# An antibody Fv against a DUF2846 domain-containing protein

Let us begin with a lysine. It sat on a loop of our target, a DUF2846 domain-containing protein from Bacteroidota, ringed by acidic side chains of the starting antibody. Nearby lay a short helix and a glycine-rich loop.

Here is the target: MKAFKLIALFAYLITGSFTAFSQTNAGQVYLIRSTGYTGSAVNYSFYIDDQLICKLKNKSFSIHDLGAGEHTLSVVSGGLSTGKKSPPLKIMVAEGKTNYVSVVSTQSGYANKITCQEITQNSAEPVLAKAKEKKDCLSK

And the starting Fv: VH: QVQLQQPGAELVKPGASVKVSCKASGYIFTDVSMYWVKQRPGQGLEWIGRIDPDDGETNYNQKFKGKATLTVDKSSSTAYMQLSSLTSEDSAVYYCAIDFFINEIPEEYWGQGTSVTVSS VL: DIVMTQSQKFMSTSVGDRVSVTCKASQNIGKYLAWYQQKPGQSPKALIYSASNRFSGVPDRFTGSGSGTDFTLTISNVQSEDLAEYFCQQEYDEPYTFGAGTKLELK

The two are predicted to dock like this:
């Protein structure tokens, strides 16, 4: 009887410690979408490690806690189920550090290509000041 | 095959309300915000507002706050604009419109327009 | 709201001519400007986005230029099907306001 109570209490403490430890093992990634008028009506789908994490409107951003290590990011313009993801951007996430990733649009002929690009905090801050945070993303 | 289908005409009395539909097809309705435009002869084009069908978020031109109300029905892929307290100033053609990319090429689509006539 | 001014309400032209439609913004809007064509009884058709980029299927004779506050749509070698009304629209900030339009007519 006392052995079961001790095991249960130990499991509770281990679970609590793992939760706290898990929160400190993460880095943050800002996903930032602030594009021009072209495509401004379209939600962009952001993928981290090939999983759909968030759909962002123009002039919005989302914040994600990711485990330390390498991650891939890609983006696709919404509207069709057959849209192709951008080439993946590799980023290195460090515990307690923050990465900022933005969408870049380039035109070639009639095409308007979008990709993810890592930017500095100094470059991100003016954009974030004018953007809305989306807090109800599809992230895990 | 992207289409925005609107009724052709609505005849309404002053002081009443009218609800203009825009039925979308050929794309993922919840991925693309829809905007509405008013056109009176000799008055040009006026941007009314937009609605995001994903979460129902709207933004209105201040001129149309209290006049226009934008809603969506996700299950029928249909957007609606309700105009209230109609006056002769509301007689116009009303368009729904979207833009997005097909194969990375920007495309813009407009409904054919609904002619609203306010007459006593 | 950002006011878009098209100072010419009407312009007369002939097939083969070169015409320029102007649009002025009440503030700096960078390159965030679109041009539309509208024929009687039809919806507006987008021609140009971001001041100078043609939509697919728009003939090369349509050229957009300008930035900041002053913008121009140039139609070289005017064709009979180009006789329409032309509107600018700023794409900088909501509400996305339009110019009053310029109607291109035959002499």
């Amino acid at each position: 009887m006392k052995a079961f109570k001790l095991i249960a209490l130990f499991a509770y403490l281990i679970t609590g410690s793992f939760t706290a430890f898990s929160q400190t093992n993460a880095g943050q990634v800002y996903l930032i979408r602030s594009t021009g008028y072209t495509g401004s009506a379209v939600n962009y789908s952001f993928y981290i490690d090939d999983q759909l994490i968030c759909k962002l409107k123009n002039k919005s951003f989302s914040i994600h806690d990711l485990g330390a290590g390498e991650h891939t990011l890609s983006v696709v313009s919404g509207g069709l189920s057959t849209g192709k993801k951008s080439p993946p951007l590799k980023i290195m996430v460090a515990e307690g550090k923050t990465n900022y990733v933005s969408v870049v649009s380039t035109q070639s002929g009639y095409a308007n290509k979008i990709t993810c690009q890592e930017i500095t905090q100094n470059s991100a801050e003016p954009v974030l000041a004018k953007a809305k945070e989306k807090k109800d993303c599809l992230s895990k | 095959q992207v289409q925005l289908q609107q009724p052709g005409a609505e005849l309404v009395k002053p002081g009443a309300s009218v609800k203009v539909s825009c039925k979308a097809s050929g794309y993922i309705f919840t991925d693309v915000s829809m905007y509405w435009v008013k056109q009176r002869p000799g008055q040009g084009l006026e941007w009314i507002g937009r609605i995001d069908p994903d979460d129902g978020e709207t933004n209105y031109n201040q001129k149309f706050k209290g006049k226009a109300t934008l809603t969506v029905d996700k299950s029928s892929s249909t957007a609606y604009m309700q105009l209230s307290s109609l006056t002769s100033e509301d007689s116009a053609v009303y368009y729904c419109a979207i833009d997005f990319f097909i194969n990375e090429i920007p495309e813009e689509y407009w409904g054919q327009g609904t002619s609203v006539t306010v007459s006593s | 709201d950002i006011v878009m001014t098209q100072s010419q309400k009407f312009m007369s032209t002939s097939v083969g001519d070169r015409v320029s439609v102007t649009c002025k913004a009440s503030q700096n809007i960078g390159k965030y400007l679109a041009w539309y064509q509208q024929k009687p009884g039809q919806s507006p058709k987008a021609l140009i986005y971001s001041a100078s980029n043609r939509f697919s299927g728009v003939p090369d004779r349509f050229t957009g230029s300008g930035s900041g506050t002053d913008f121009t749509l140039t139609i070289s070698n005017v064709q009979s099907e180009d006789l329409a009304e032309y509107f600018c629209q700023q794409e900088y900030d909501e509400p996305y306001t339009f110019g009053a339009g310029t109607k291109l007519e035959l002499k």

Every structure here, and every verdict on binding, was computed rather than measured. Antibody residues are marked VH or VL and numbered sequentially along each chain. Each round was compared with the baseline, the best design up to that point.

## Round 1: VH Val32Glu/Phe101Leu and VL Ser50Thr/Asp93Ser

There was reason to expect that these substitutions made binding much weaker. The variant could not be reliably placed on the target, so we had only the old contacts to go on. VH Val32 had rested against target Ala41, and VH Phe101 against target Thr38, Gly39 and Asn112, while both VL residues were peripheral. Adding a charge and removing a ring may have spoiled the fit around the helix.

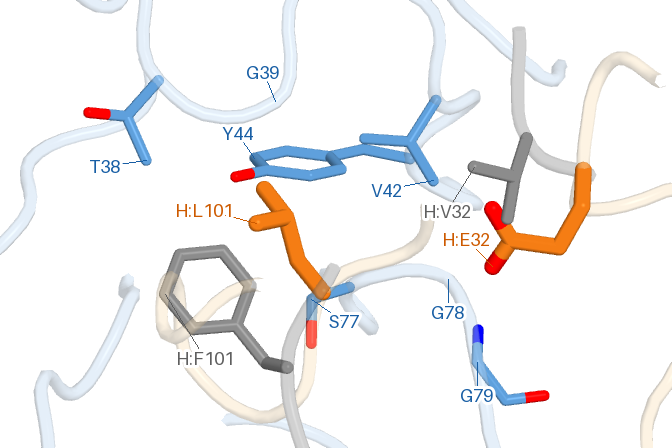
VH Phe101Leu/Val32Glu near target Thr38, Gly39 and Val42, with old side chains gray, new ones orange and target residues blue. Only one of the repeated predictions is pictured each time, with dashes for its possible hydrogen bonds; some don't hold up in repeat predictions, and the text doesn't count them.

## Round 2: VH Asp99Ile

The predicted effect of VH Asp99Ile was favorable, and it entered the baseline. In CDR-H3, the aspartate had grazed the target's helix, Ala41 and Val42; isoleucine grazed just the latter pair. Some contacts elsewhere disappeared, so added contact did not explain the gain. Perhaps it helped to remove a carboxylate from a place with no positive partner.

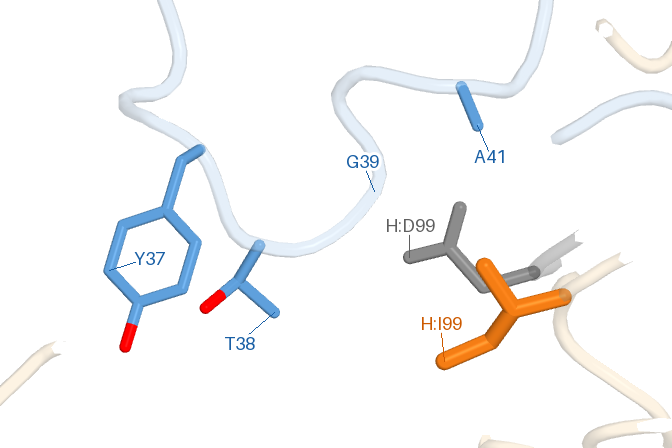
VH Asp99Ile beside target Tyr37, Thr38, Gly39 and Ala41.

## Round 3: VL Tyr49Arg/Glu91Gln

For the VL Tyr49Arg/Glu91Gln variant, modelled binding probably improved, and both substitutions were kept. The framework tyrosine had only brushed target Gln107 and Tyr110, whereas arginine hydrogen-bonded to that glutamine. In CDR-L3, VL Gln91 stayed against target Tyr37, now without a charge. Either change could have been responsible.

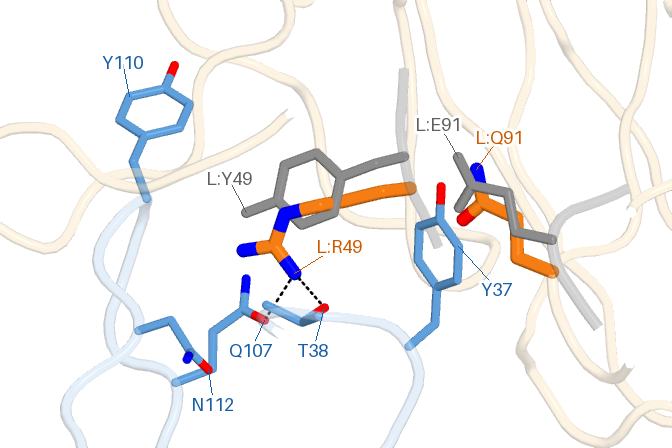
VL Tyr49Arg/Glu91Gln with target Tyr37, Gln107 and Tyr110.

## Round 4: VH Asp31Tyr/Glu57Gln and VL Arg49Asn/Arg54Tyr

This combination was likely a large setback for predicted binding, and it gave no trustworthy complex. Consider what it removed. VH Asp31 had formed a salt bridge with target Lys55, VH Glu57 another with target Lys57, and VL Arg49 a hydrogen bond with target Gln107. Losing them together was plausibly too much.

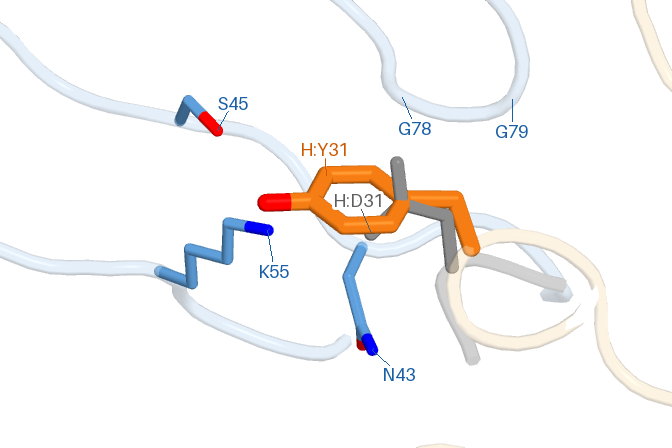
VH Asp31Tyr, laid onto the earlier design's pose, near target Asn43, Lys55 and Gly79.

## Round 5: VH Tyr27Leu and VL Gln91Leu

It seemed from the prediction that this variant bound far less strongly than the baseline. VH Tyr27, in CDR-H1, had merely skimmed target Gly79 and Leu80, and leucine still reached the glycine. VL Leu91 still lay against target Tyr37, and new contacts appeared elsewhere. The contacts did not explain this loss.

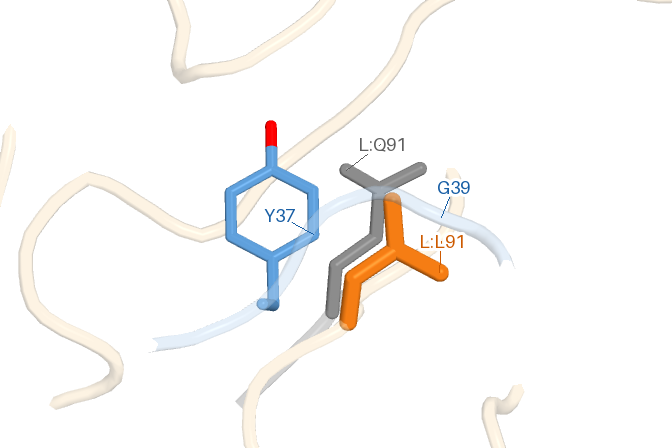
VL Gln91Leu beside target Tyr37 and Gly39.

## Round 6: VH Phe100Leu/Pro106Leu/Glu107Thr and VL Tyr96Arg

For computed binding, these substitutions were roughly neutral, so the baseline stood. VH Leu100 kept the contact with target Gly79 but gave up target Leu80, while the other VH positions remained marginal. VL Arg96 stayed against target Tyr37 and added a hydrogen bond to target Ser40. Gains and losses may have cancelled.

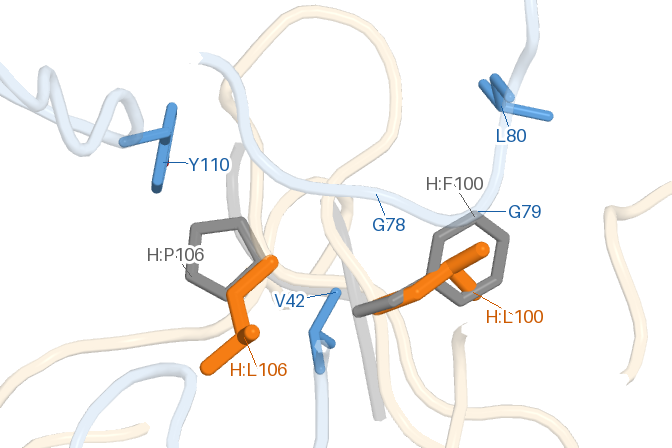
VH Phe100Leu/Pro106Leu with target Gly79, Leu80 and Tyr110.

## Round 7: VH Ser33Asn/Asp52Tyr/Phe100Leu and VL Tyr32Leu

There was reason to expect stronger binding from this set, which became the baseline. VH Asn33 kept serine's hold on target Ala41 and added a hydrogen bond to the backbone of target Ser40. In CDR-H2, VH Tyr52 gave up a salt bridge to target Lys57, instead lying against that lysine and target Asn43 and hydrogen-bonding to the asparagine.

Meanwhile, VH Leu100 made less contact than phenylalanine, and VL Leu32 let go of target Gly36 and Tyr37. The new interactions may have outweighed those losses, though no substitution could be credited alone.

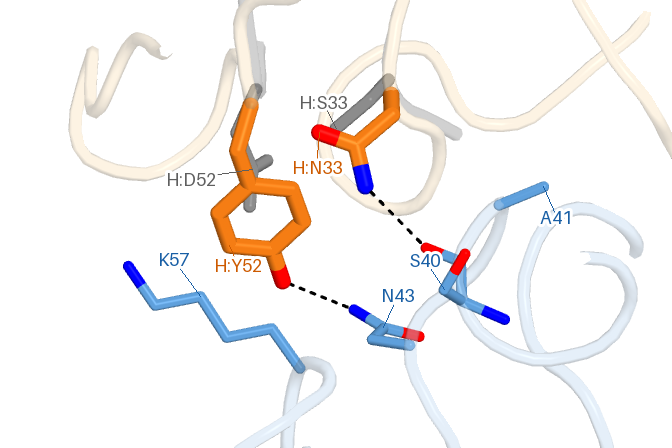
VH Asp52Tyr/Ser33Asn with target Ser40, Ala41, Asn43 and Lys57.

## Round 8: VH Asp31Ser/Glu104Tyr

The computed effect of VH Asp31Ser/Glu104Tyr was strongly unfavorable, with no dependable binding geometry. Both acids had paired with target lysines, VH Asp31 with Lys55 and VH Glu104 with Lys113. Neutral side chains cannot make salt bridges, which suggested that at least one of these pairings mattered.

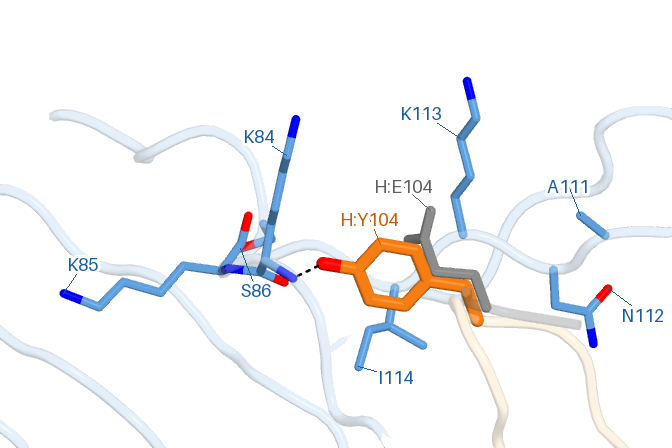
VH Glu104Tyr near target Ala111, Asn112 and Lys113.

## Round 9: VL Gln91Arg

With VL Gln91Arg, predicted binding probably persisted about unchanged, and glutamine was retained. Glutamine had sat snugly against target Tyr37, while arginine only glanced off it. Apparently close contact from this position was dispensable.

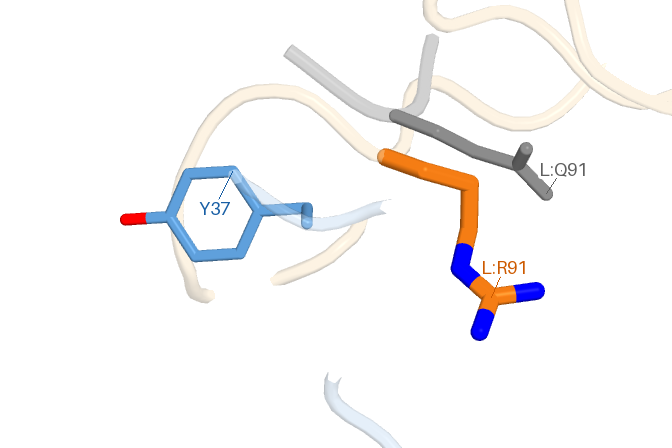
VL Gln91Arg beside target Tyr37.

## Round 10: VH Asn33Ile and VL Ser56Arg

This pair was likely a wash for modelled binding and was not carried forward. VH Ile33 lost the hydrogen bond to target Ser40 but preserved the backbone pairing with target Ala41, which needs no polar side chain. In CDR-L2, VL Arg56 leaned more fully on target Tyr110 than serine had, possibly compensating.

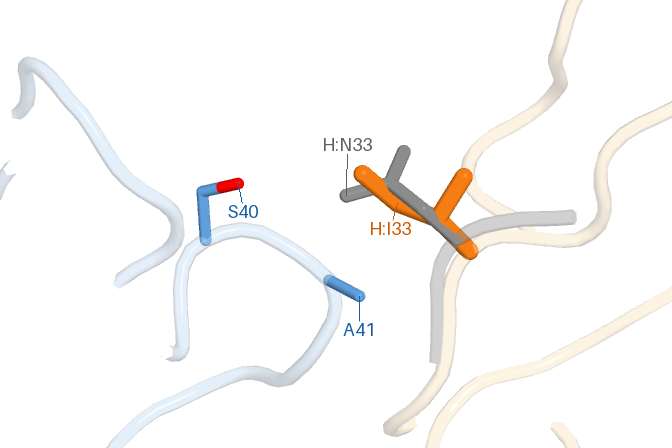
VH Asn33Ile beside target Ser40 and Ala41.

## Round 11: VH Glu57Trp

The VH Glu57Trp variant seemed, by computation, to bind far less strongly than the baseline. Tryptophan still lay against target Lys57, but the salt bridge was gone. Recall that a ring had been accepted at VH position 52, beside the same lysine. Here, it appeared, a bulky ring could not stand in for the charge.

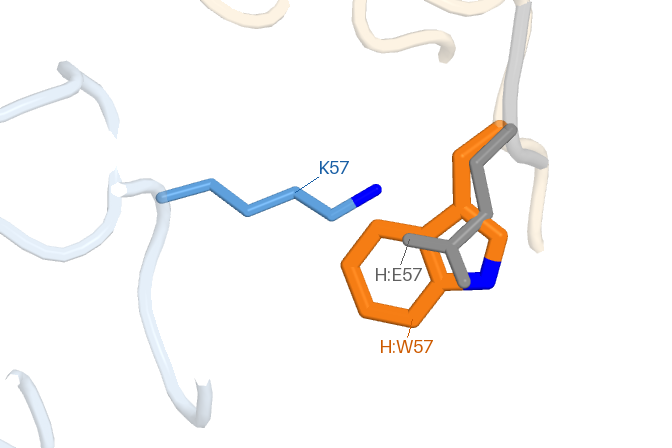
VH Glu57Trp beside target Lys57.

## Round 12: VH Ile28Met/Thr30Ile/Leu100Tyr/Phe101Glu

For predicted binding, these substitutions were highly detrimental, leaving the antibody's placement uncertain. VH Ile28 had lain along target Gly79 and Leu80, and VH Phe101 had nestled among target Thr38, Val42, Ser77 and Asn112. A carboxylate in that uncharged niche was a reasonable suspect, although it was never tested alone.

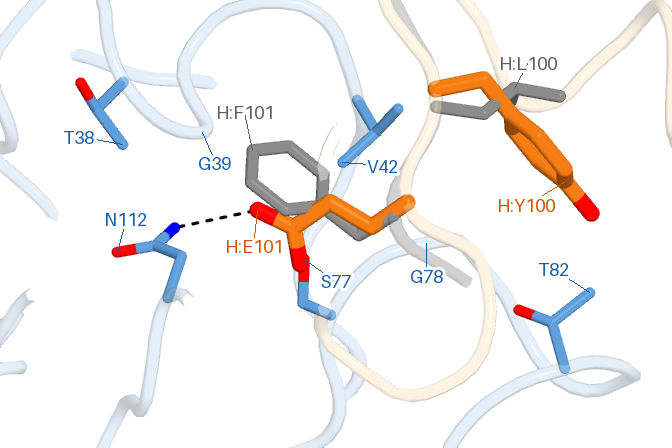
VH Phe101Glu/Leu100Tyr among target Thr38, Val42, Ser77 and Asn112.

## Round 13: VH Ile102Leu/Glu107Thr/Glu108Asp and VL Asn53Gln

We could expect this set to strengthen binding, and it joined the baseline. VH Leu102 met target Leu80 as isoleucine had, and VH positions 107 and 108 made no lasting contact before or after. VL Gln53 stayed against target Gln107 but lost its hydrogen bond. Nothing in these contacts accounted for the gain.

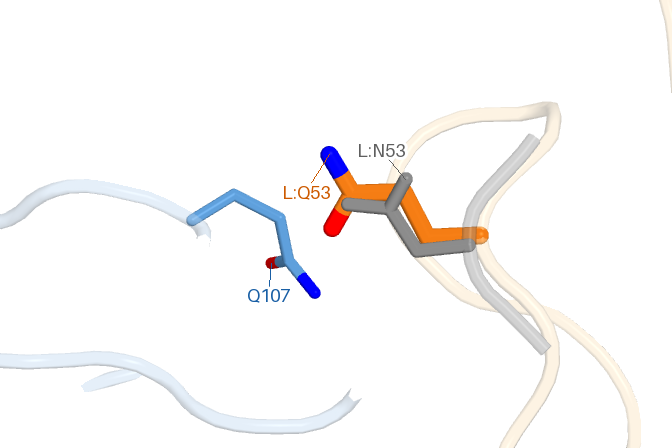
VL Asn53Gln beside target Gln107.

## Round 14: VH Asp31Trp/Ile99Gly

The predicted effect of VH Asp31Trp/Ile99Gly was severely unfavorable, and no reliable complex emerged. VH Asp31 had linked target Asn43, Lys55 and Gly79, while VH Ile99 had by now settled against target Tyr37 and Ala41. Tryptophan removed the charge and glycine the nonpolar surface, and either could have undone the fit.

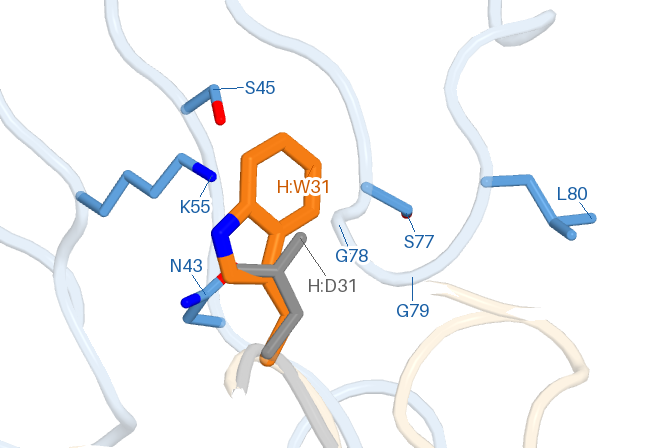
VH Asp31Trp, laid onto the earlier design's pose, near target Asn43, Lys55 and Gly79.

## The final design and what this target wanted

The best design came from round 13, with predicted binding far better than at the start and a confidently modelled interface. It carried VH Ser33Asn/Asp52Tyr/Asp99Ile/Phe100Leu/Ile102Leu/Glu107Thr/Glu108Asp and VL Tyr32Leu/Tyr49Arg/Asn53Gln/Glu91Gln.

Here is its sequence: VH: QVQLQQPGAELVKPGASVKVSCKASGYIFTDVNMYWVKQRPGQGLEWIGRIYPDDGETNYNQKFKGKATLTVDKSSSTAYMQLSSLTSEDSAVYYCAIILFLNEIPTDYWGQGTSVTVSS VL: DIVMTQSQKFMSTSVGDRVSVTCKASQNIGKLLAWYQQKPGQSPKALIRSASQRFSGVPDRFTGSGSGTDFTLTISNVQSEDLAEYFCQQQYDEPYTFGAGTKLELK

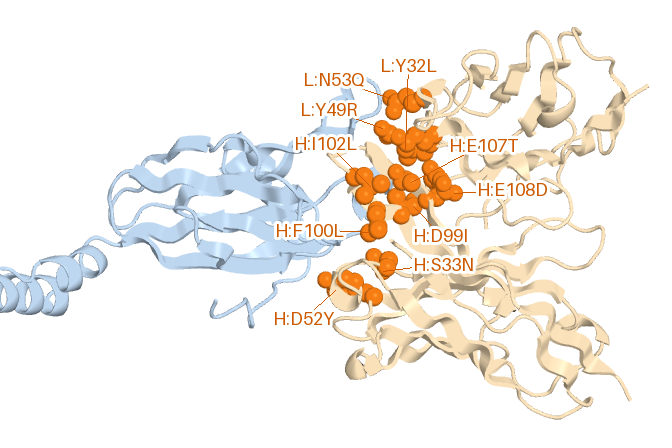
The final complex, with the target pale blue, the binder pale orange and side chains that differ from the start as orange spheres.

So what should you take home? The predictions favored acids facing the target's lysines: VH Asp31 at Lys55, VH Asp55 and Glu57 at Lys57, and VH Glu104 at Lys113. Around the target's helix and glycine-rich loop, they favored nonpolar side chains at VH 28, 32 and 99 to 102, including a ring at 101. Hydrogen bonds from VH Asn33, VH Tyr52 and VL Arg49 accompanied improvements, though VH 33 also tolerated isoleucine.

The clearest things to avoid, each tested alone, were aspartate at VH 99 and tryptophan at VH 57. The predictions also favored leaving VH Asp31 and Phe101 in place, since every variant that replaced either fared far worse, albeit always alongside other substitutions.